# Design review: a minibinder against an archaeal dehydrogenase domain

The binder covers a largely helical surface of a 3-hydroxyacyl-CoA dehydrogenase C-terminal domain-containing protein from a Candidatus Bathyarchaeota archaeon. This surface mixes aromatic and aliphatic side chains with charged patches and glycine-containing loops. The binder has 91 residues and three helices. Nothing was tested at the bench, so all structures and binding outcomes are computed predictions.

Target sequence: MEEIDASVKYVGGFPMGWFELVDYVGVDVEYDVSKILHEAHGERYKPRLELTEPLVTANRLGRKTGTGFYDWTKGRPPIASELAGRYDVERSWAVAANEAAWMVQEDVAEPESIDLGMKLGTGWASGPCEYADNKGLDWILDKLDAAYRQHKTELYKPSPLLKDYVKKGWTGKKARKGFHKYT

Starting binder: DEDEDEDEDDEEDEELEEILKIFRGYAAELTEDLREAIRTGKVDNDFIDSLMGRPDQIMYLLKEEHPDLYKLLKKIKLRIVVRIFNVAINN

Computed backbone of the complex, before any changes:
């Protein structure tokens, strides 16, 4: 938990780690939304309810209740920076970009709205679509493919839209087109 | 552009674009402040508490100003939060 969040914050440059972010949003909210998405979209969204359900049952819902994964009763949890470096934060970005591609394919949202939602909702310095365009969508796809082979889970399965963009040469800022267009 | 047939759509699009302009501005301020803190190494809990107070206020304003855009941005946030949390817990 702390090692992952330290890597996210201090290597990734995110304002909050992933467990910290769930406490910020609400453990009950993540718990409920994960079940809805799993039922609607299948194995890509398969949750690990054994991690969140006990917290919800105990009313440990995060910051709003004073405790969740972390203790918030004395302010934001201290996360030691020396714990950073063992978690692959770029894998998180690849999955975020892949989810953005799923949302675009499903007509849920446009790339600008996805980037805006993450900046405004979680304080991210970059949205996932612009991050992916800067990195290269071909790089994102390679990262997902490698993680899919290593972990053997639908979590990392690349979206059809991402594959199609790469096939068309729409690989991001260097190609002047990816999720966004660049002049 | 069909002015007569699209008057309500044009007005809604114009209003939406004005709201987007404002909220893009808020996003730019947040991202600039975070990037500067990273560059100078001044990312600590006091900074993060100050930073994250603004998203709470901004999303509250958005909910009042444009409930449909608020719902969309909240849906986006939650879909991505669920996905990146799954990466962490299946590490």

Each design is compared with the parent sequence, the best one up to that point. Substitutions are always in the binder, and the contact partners named belong to the target.

## 1. Positions 80 and 89

Changing isoleucine 80 to methionine and isoleucine 89 to threonine leaves predicted binding about the same. In the third helix, Met80 keeps target Glu99 and Met118 and reaches Ala96, but gives up Met103 and Trp124. Binder Thr89 retains the old contacts, and its hydroxyl allows an extra hydrogen bond to target Arg48. Neither substitution is kept.

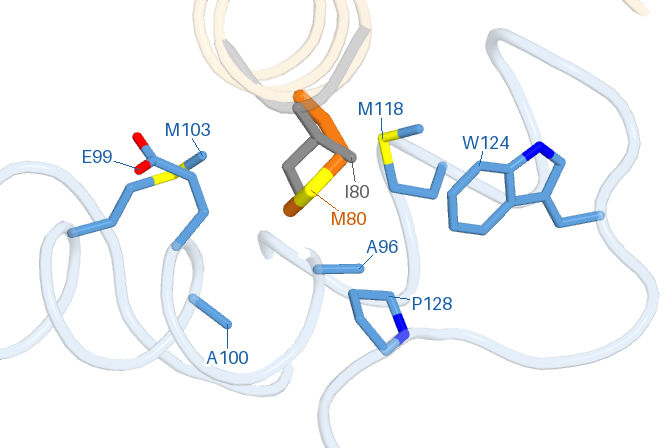
Isoleucine 80 to methionine near target Ala96, Met118 and Trp124, with the old side chain gray, the new one orange and target residues blue. Throughout, dashed lines are the polar contacts of just the one model drawn; a bond that most other predictions lack is treated as absent in the text.

## 2. Positions 45 and 79

With asparagine 45 to leucine and arginine 79 to phenylalanine, the design ranks far worse and is dropped. Binder Asn45 had hydrogen-bonded to the backbone of target Arg76, while Arg79 formed salt bridges with target Glu99 and Glu106. Neither hydrophobic replacement can supply those bonds, a plausible cause, although the new complex is too uncertain for its contacts to be read.

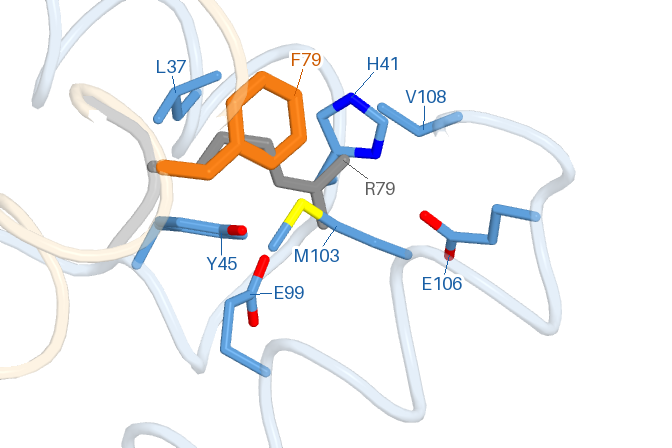
Arginine 79 to phenylalanine near target Tyr45, Glu99 and Glu106.

## 3. Positions 43 and 80

Predicted affinity rises with valine 43 to histidine and isoleucine 80 to methionine. The binder's loop valine had no stable partner, whereas histidine lies against target Tyr10. Flexible Met80 again trades target Met103 for Ala96, but here keeps Trp124 and adds Pro128. Methionine brought no net gain in design 1, which hints at a role for histidine without isolating it. This becomes the parent sequence.

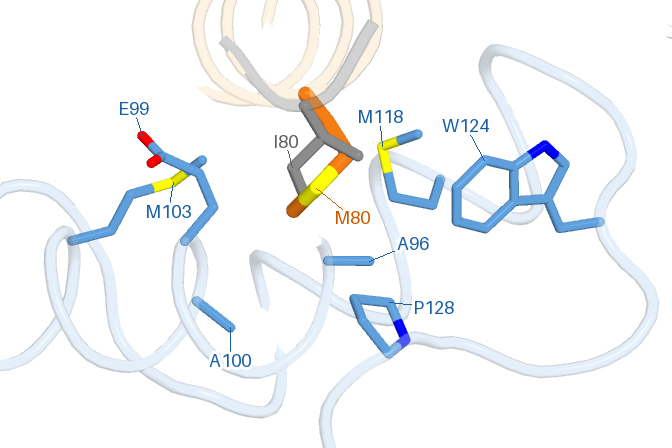
Isoleucine 80 to methionine among target Ala96, Met118, Trp124 and Pro128.

## 4. Positions 38 and 56

The modelled interaction gets weaker with isoleucine 38 to leucine and aspartate 56 to histidine. Binder Leu38 meets target Gly13 just as isoleucine did. In the second helix, His56 loses the aspartate's hydrogen bond to target Tyr24 and finds no replacement, making it the likelier culprit. The parent sequence stands.

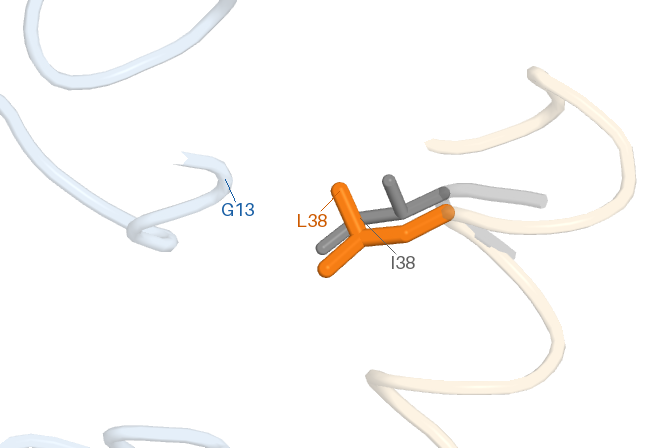
Isoleucine 38 to leucine beside target Gly13.

## 5. Positions 23 and 76

Phenylalanine 23 to valine and isoleucine 76 to glutamine make predicted binding much weaker, and both are discarded. Binder Val23 still reaches target Leu120 and adds Leu116, though with a smaller side chain. Gln76 gains hydrogen bonds to target Ser113 and the Ile114 backbone. These may not repay the cost of burying an amide among nonpolar target Met103, Ala109 and Ile114.

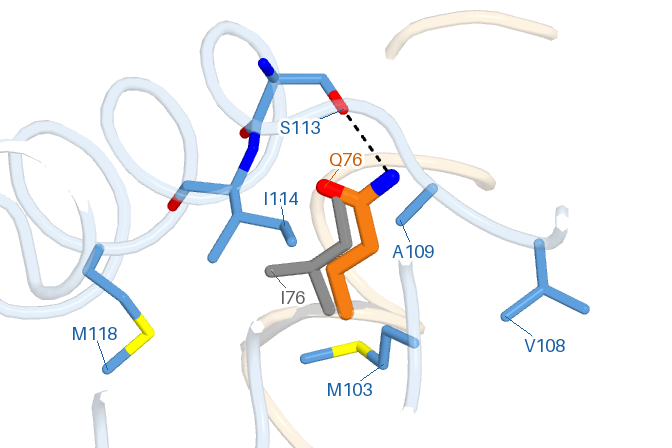
Isoleucine 76 to glutamine among target Met103, Ala109, Ser113 and Ile114.

## 6. Positions 52 and 81

A design with methionine 52 to glycine and valine 81 to methionine is predicted to bind far worse. Binder Met52 covered target Pro15, Met16, Tyr24 and Thr122. Glycine abandons that patch and may also destabilize the second helix. Met81 extends beyond target Leu21 to Val22, Val25 and Glu30, but first-helix contacts with the target are lost. Neither substitution goes forward.

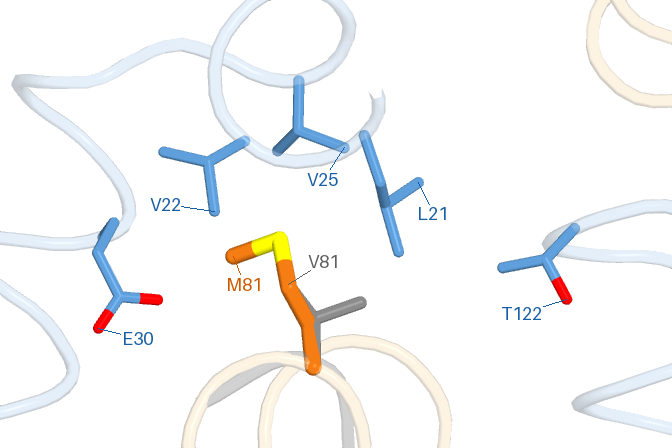
Valine 81 to methionine near target Leu21, Val22, Val25 and Glu30.

## 7. Positions 34 and 90

Predicted affinity falls sharply with leucine 34 to glutamate and asparagine 90 to tyrosine. Tyr90 turns a marginal binder position into one that hydrogen-bonds to the backbone of target Lys46 and Pro47. However, Glu34 leaves target Pro15 and Ala125, and binder Thr31 and Arg35 lose contacts too. A carboxylate probably suits that nonpolar patch poorly. The parent sequence is unchanged.

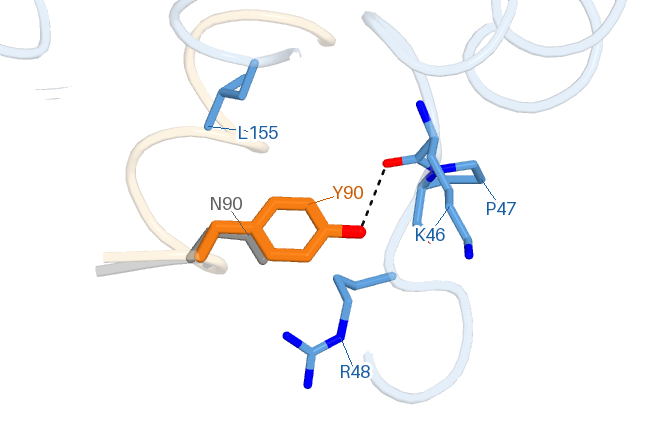
Asparagine 90 to tyrosine beside target Lys46, Pro47, Arg48 and Leu155.

## 8. Positions 45 and 83

Asparagine 45 to aspartate with arginine 83 to tyrosine ranks worse and is set aside. Binder Asp45 loses the hydrogen bonds to the backbone of target Arg76 and Pro77, perhaps because it lacks the amide's donor group. Tyr83 touches more of the target, including Val95, but gives up the salt bridge to Glu99. Either loss could matter.

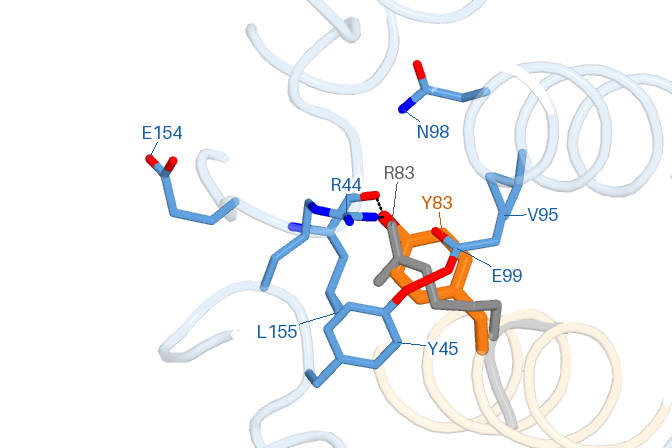
Arginine 83 to tyrosine near target Arg44, Tyr45, Glu99 and Leu155.

## 9. Positions 49 and 75

Predicted binding is much weaker after aspartate 49 to asparagine and lysine 75 to leucine. Binder position 75 only grazes target Val108 either way. Neutral Asn49 loses the salt bridge to target Arg76, and binder residues 45, 48 and 52 also shed contacts, suggesting that the charge pair anchors the second helix. The design is not retained.

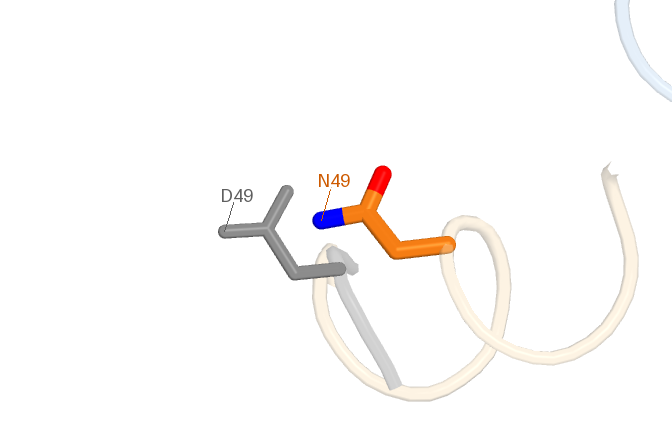
Aspartate 49 to asparagine, with the old binder overlaid on the new pose and no target residue near enough to draw.

## 10. Positions 73 and 77

The modelled interaction gets stronger with leucine 73 to valine and lysine 77 to valine. Binder Val73 keeps only target Gly117, releasing Ser113 and Leu116. Val77 exchanges target Gly121 for Met118 and keeps Thr122. Removing a lysine charge from this uncharged patch may help, as may smaller side chains. Binder Asp56 also gains a salt bridge to target Arg63. Both valines join the parent sequence.

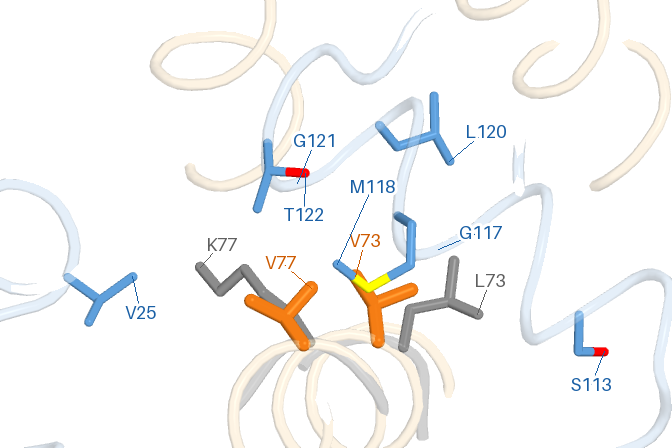
Lysine 77 to valine and leucine 73 to valine facing target Gly117, Met118 and Thr122.

## 11. Positions 27 and 86

Alanine 27 to tyrosine and asparagine 86 to isoleucine rank far worse and are rejected. Binder Ala27 sat against target Lys119 and Leu120. Tyrosine holds neither, and other first-helix contacts disappear, as though the ring were too large. Ile86 adds target Tyr45 and Pro47 but forfeits a hydrogen bond to the Lys46 backbone.

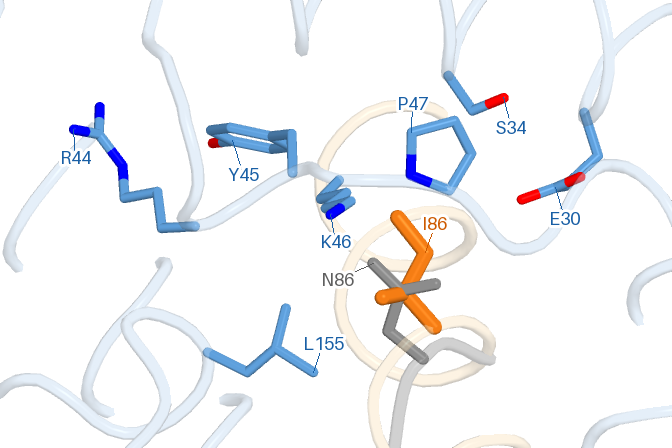
Asparagine 86 to isoleucine near target Tyr45, Lys46, Pro47 and Leu155.

## 12. Positions 80 and 85

With methionine 80 to tryptophan and phenylalanine 85 to tryptophan, predicted affinity falls steeply. Both rings touch more of the target: Trp80 adds partners including Phe14, Trp18 and Leu21, while Trp85 adds Trp18 and Thr52. The contacts do not explain the decline, though crowding of already filled sites is possible. The parent sequence stays.

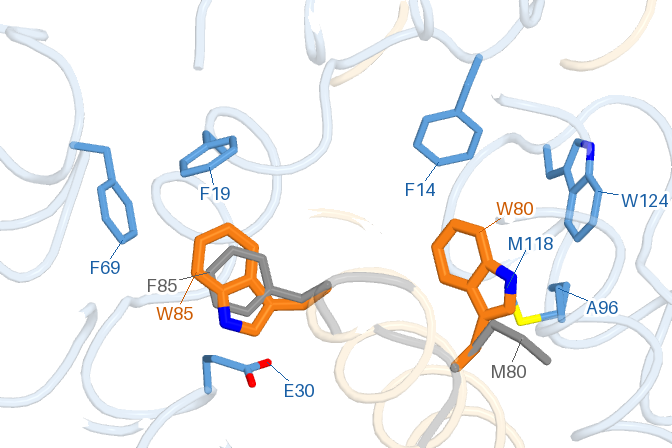
Methionine 80 to tryptophan and phenylalanine 85 to tryptophan near target Phe14, Phe19, Phe69 and Trp124.

## 13. Positions 55 and 83

Proline 55 to valine together with arginine 83 to glutamine is predicted to bind better. Binder Val55 settles against target Gly121, which proline only brushed, and may regularize the second helix. Gln83 loses the salt bridge to target Glu99 but keeps a hydrogen bond to the Arg44 backbone, with no positive charge to repel that arginine. Either could account for the gain, and both enter the parent sequence.

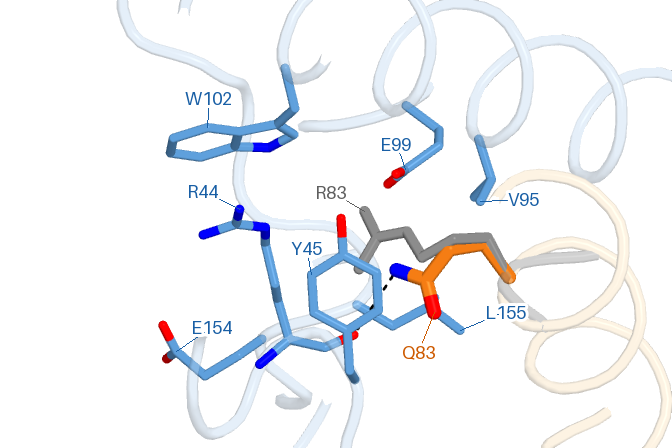
Arginine 83 to glutamine near target Arg44, Tyr45 and Glu99.

## 14. Positions 43 and 45

Predicted affinity holds level with histidine 43 to phenylalanine and asparagine 45 to aspartate. Binder Phe43 spreads from target Tyr10 to Lys9 and Pro15, while Asp45 again loses its hydrogen bonds to the target backbone. The effects may cancel, or both may be small. Neither is adopted.

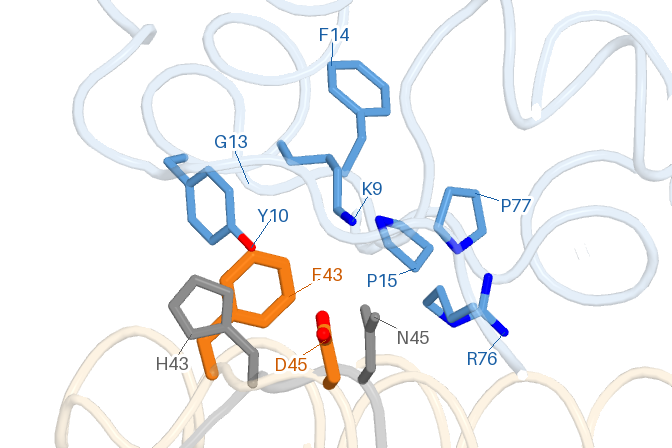
Histidine 43 to phenylalanine and asparagine 45 to aspartate near target Lys9, Tyr10, Pro15 and Arg76.

## 15. Positions 48 and 78

Isoleucine 48 to valine and leucine 78 to aspartate rank about the same as the parent sequence, which is kept. Binder Val48 still reaches target Pro15 and Arg76, while Asp78 keeps target Val33 and loses Val29. The apparent tolerance of a charge suggests that position 78 is partly exposed.

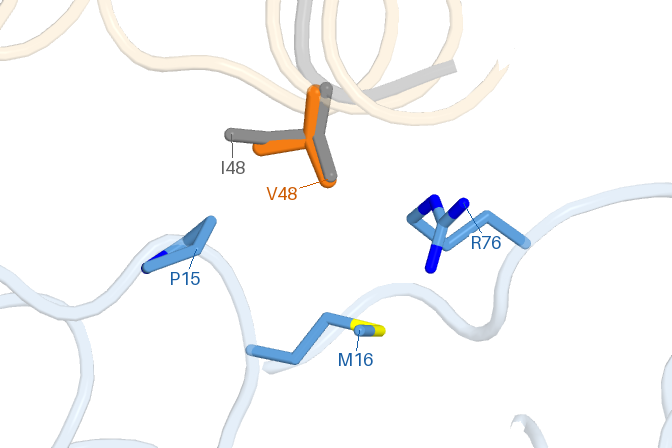
Isoleucine 48 to valine beside target Pro15, Met16 and Arg76.

## 16. Positions 34 and 79

Predicted binding is weaker with leucine 34 to arginine and arginine 79 to phenylalanine. Binder Arg34 preserves contact with target Pro15 and Ala125 and adds hydrogen bonds to the Gly13 and Phe14 backbone. Phe79 gains target Val108 but loses both salt bridges and the hydrogen bond to Tyr45. Together with design 2, this casts suspicion on the phenylalanine. The pair is dropped.

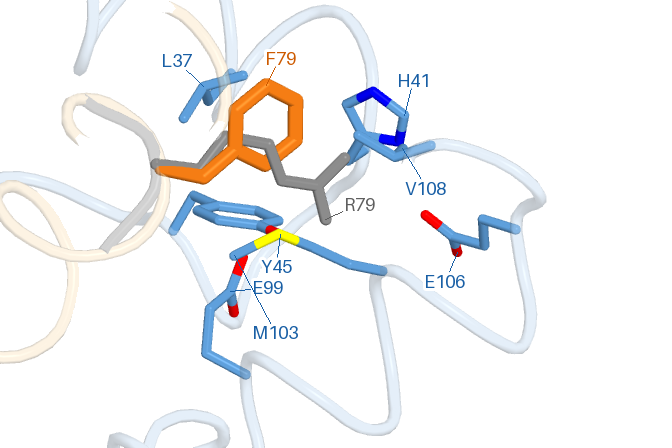
Arginine 79 to phenylalanine near target Tyr45, Glu99, Glu106 and Val108.

## 17. Positions 38 and 89

The modelled interaction is essentially unchanged by isoleucine 38 to methionine and isoleucine 89 to leucine. Binder Met38 still meets target Gly13, and Leu89 keeps target Phe19, Arg48 and Leu51. Similar nonpolar side chains seem interchangeable here, and the parent sequence remains.

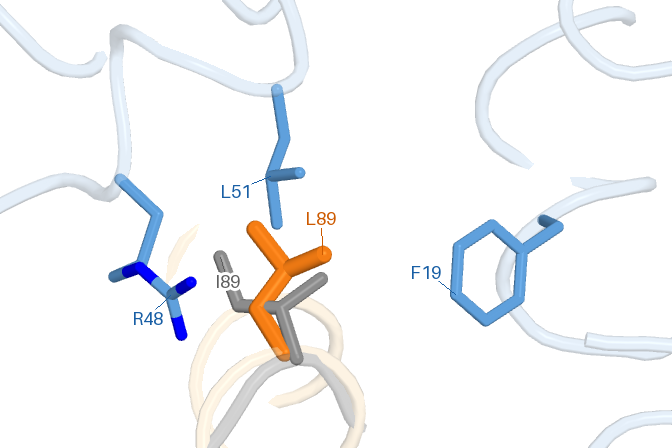
Isoleucine 89 to leucine against target Phe19, Arg48 and Leu51.

## The resulting binder

Design 13 is the best overall, ranking far better than the start with a confidently predicted interface. It carries His43, Val55, Val73, Val77, Met80 and Gln83.

Final binder: DEDEDEDEDDEEDEELEEILKIFRGYAAELTEDLREAIRTGKHDNDFIDSLMGRVDQIMYLLKEEHPDLYKLVKKIVLRMVVQIFNVAINN

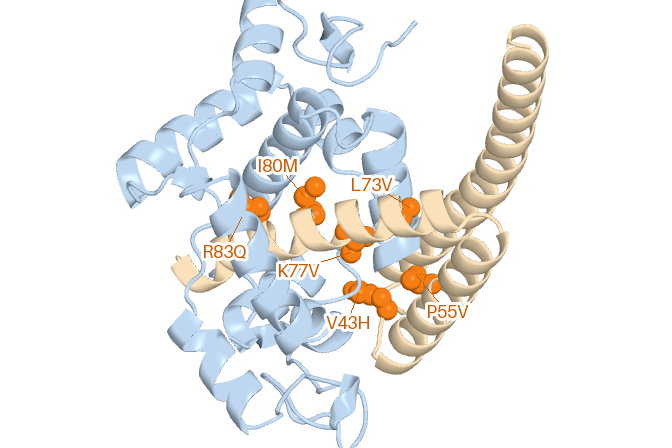
The final complex, with the target pale blue, the binder pale orange and side chains that differ from the start as orange spheres.

## What the predictions favor

Because substitutions came in pairs, each preference is an inference. The binder's third helix carries most of the interface. The predictions favor moderately sized nonpolar side chains there: Ile76 against target Met103 and Ile114, valines at 73 and 77 by target Gly117 and Met118, Met80 by target Trp124, and Phe85 by target Phe19 and Phe69.

Charge is favored where it has a partner, as with binder Arg79 at target Glu99 and Glu106, Asp49 at target Arg76, and Asp56 at target Tyr24. Beside target Arg44, neutral glutamine appears to suit binder position 83.

Elsewhere on the binder, the favored pattern is a small Ala27, nonpolar Leu34, Met52 and Val55, and a ring at 43 facing target Tyr10. Positions 38, 48, 78 and 89 look tolerant. Avoid bulk at 27, paired tryptophans at 80 and 85, a polar residue at 76, glycine at 52, glutamate at 34 and removal of the charge at 49 or 79. Additional contacts alone are a poor guide to predicted affinity on this surface.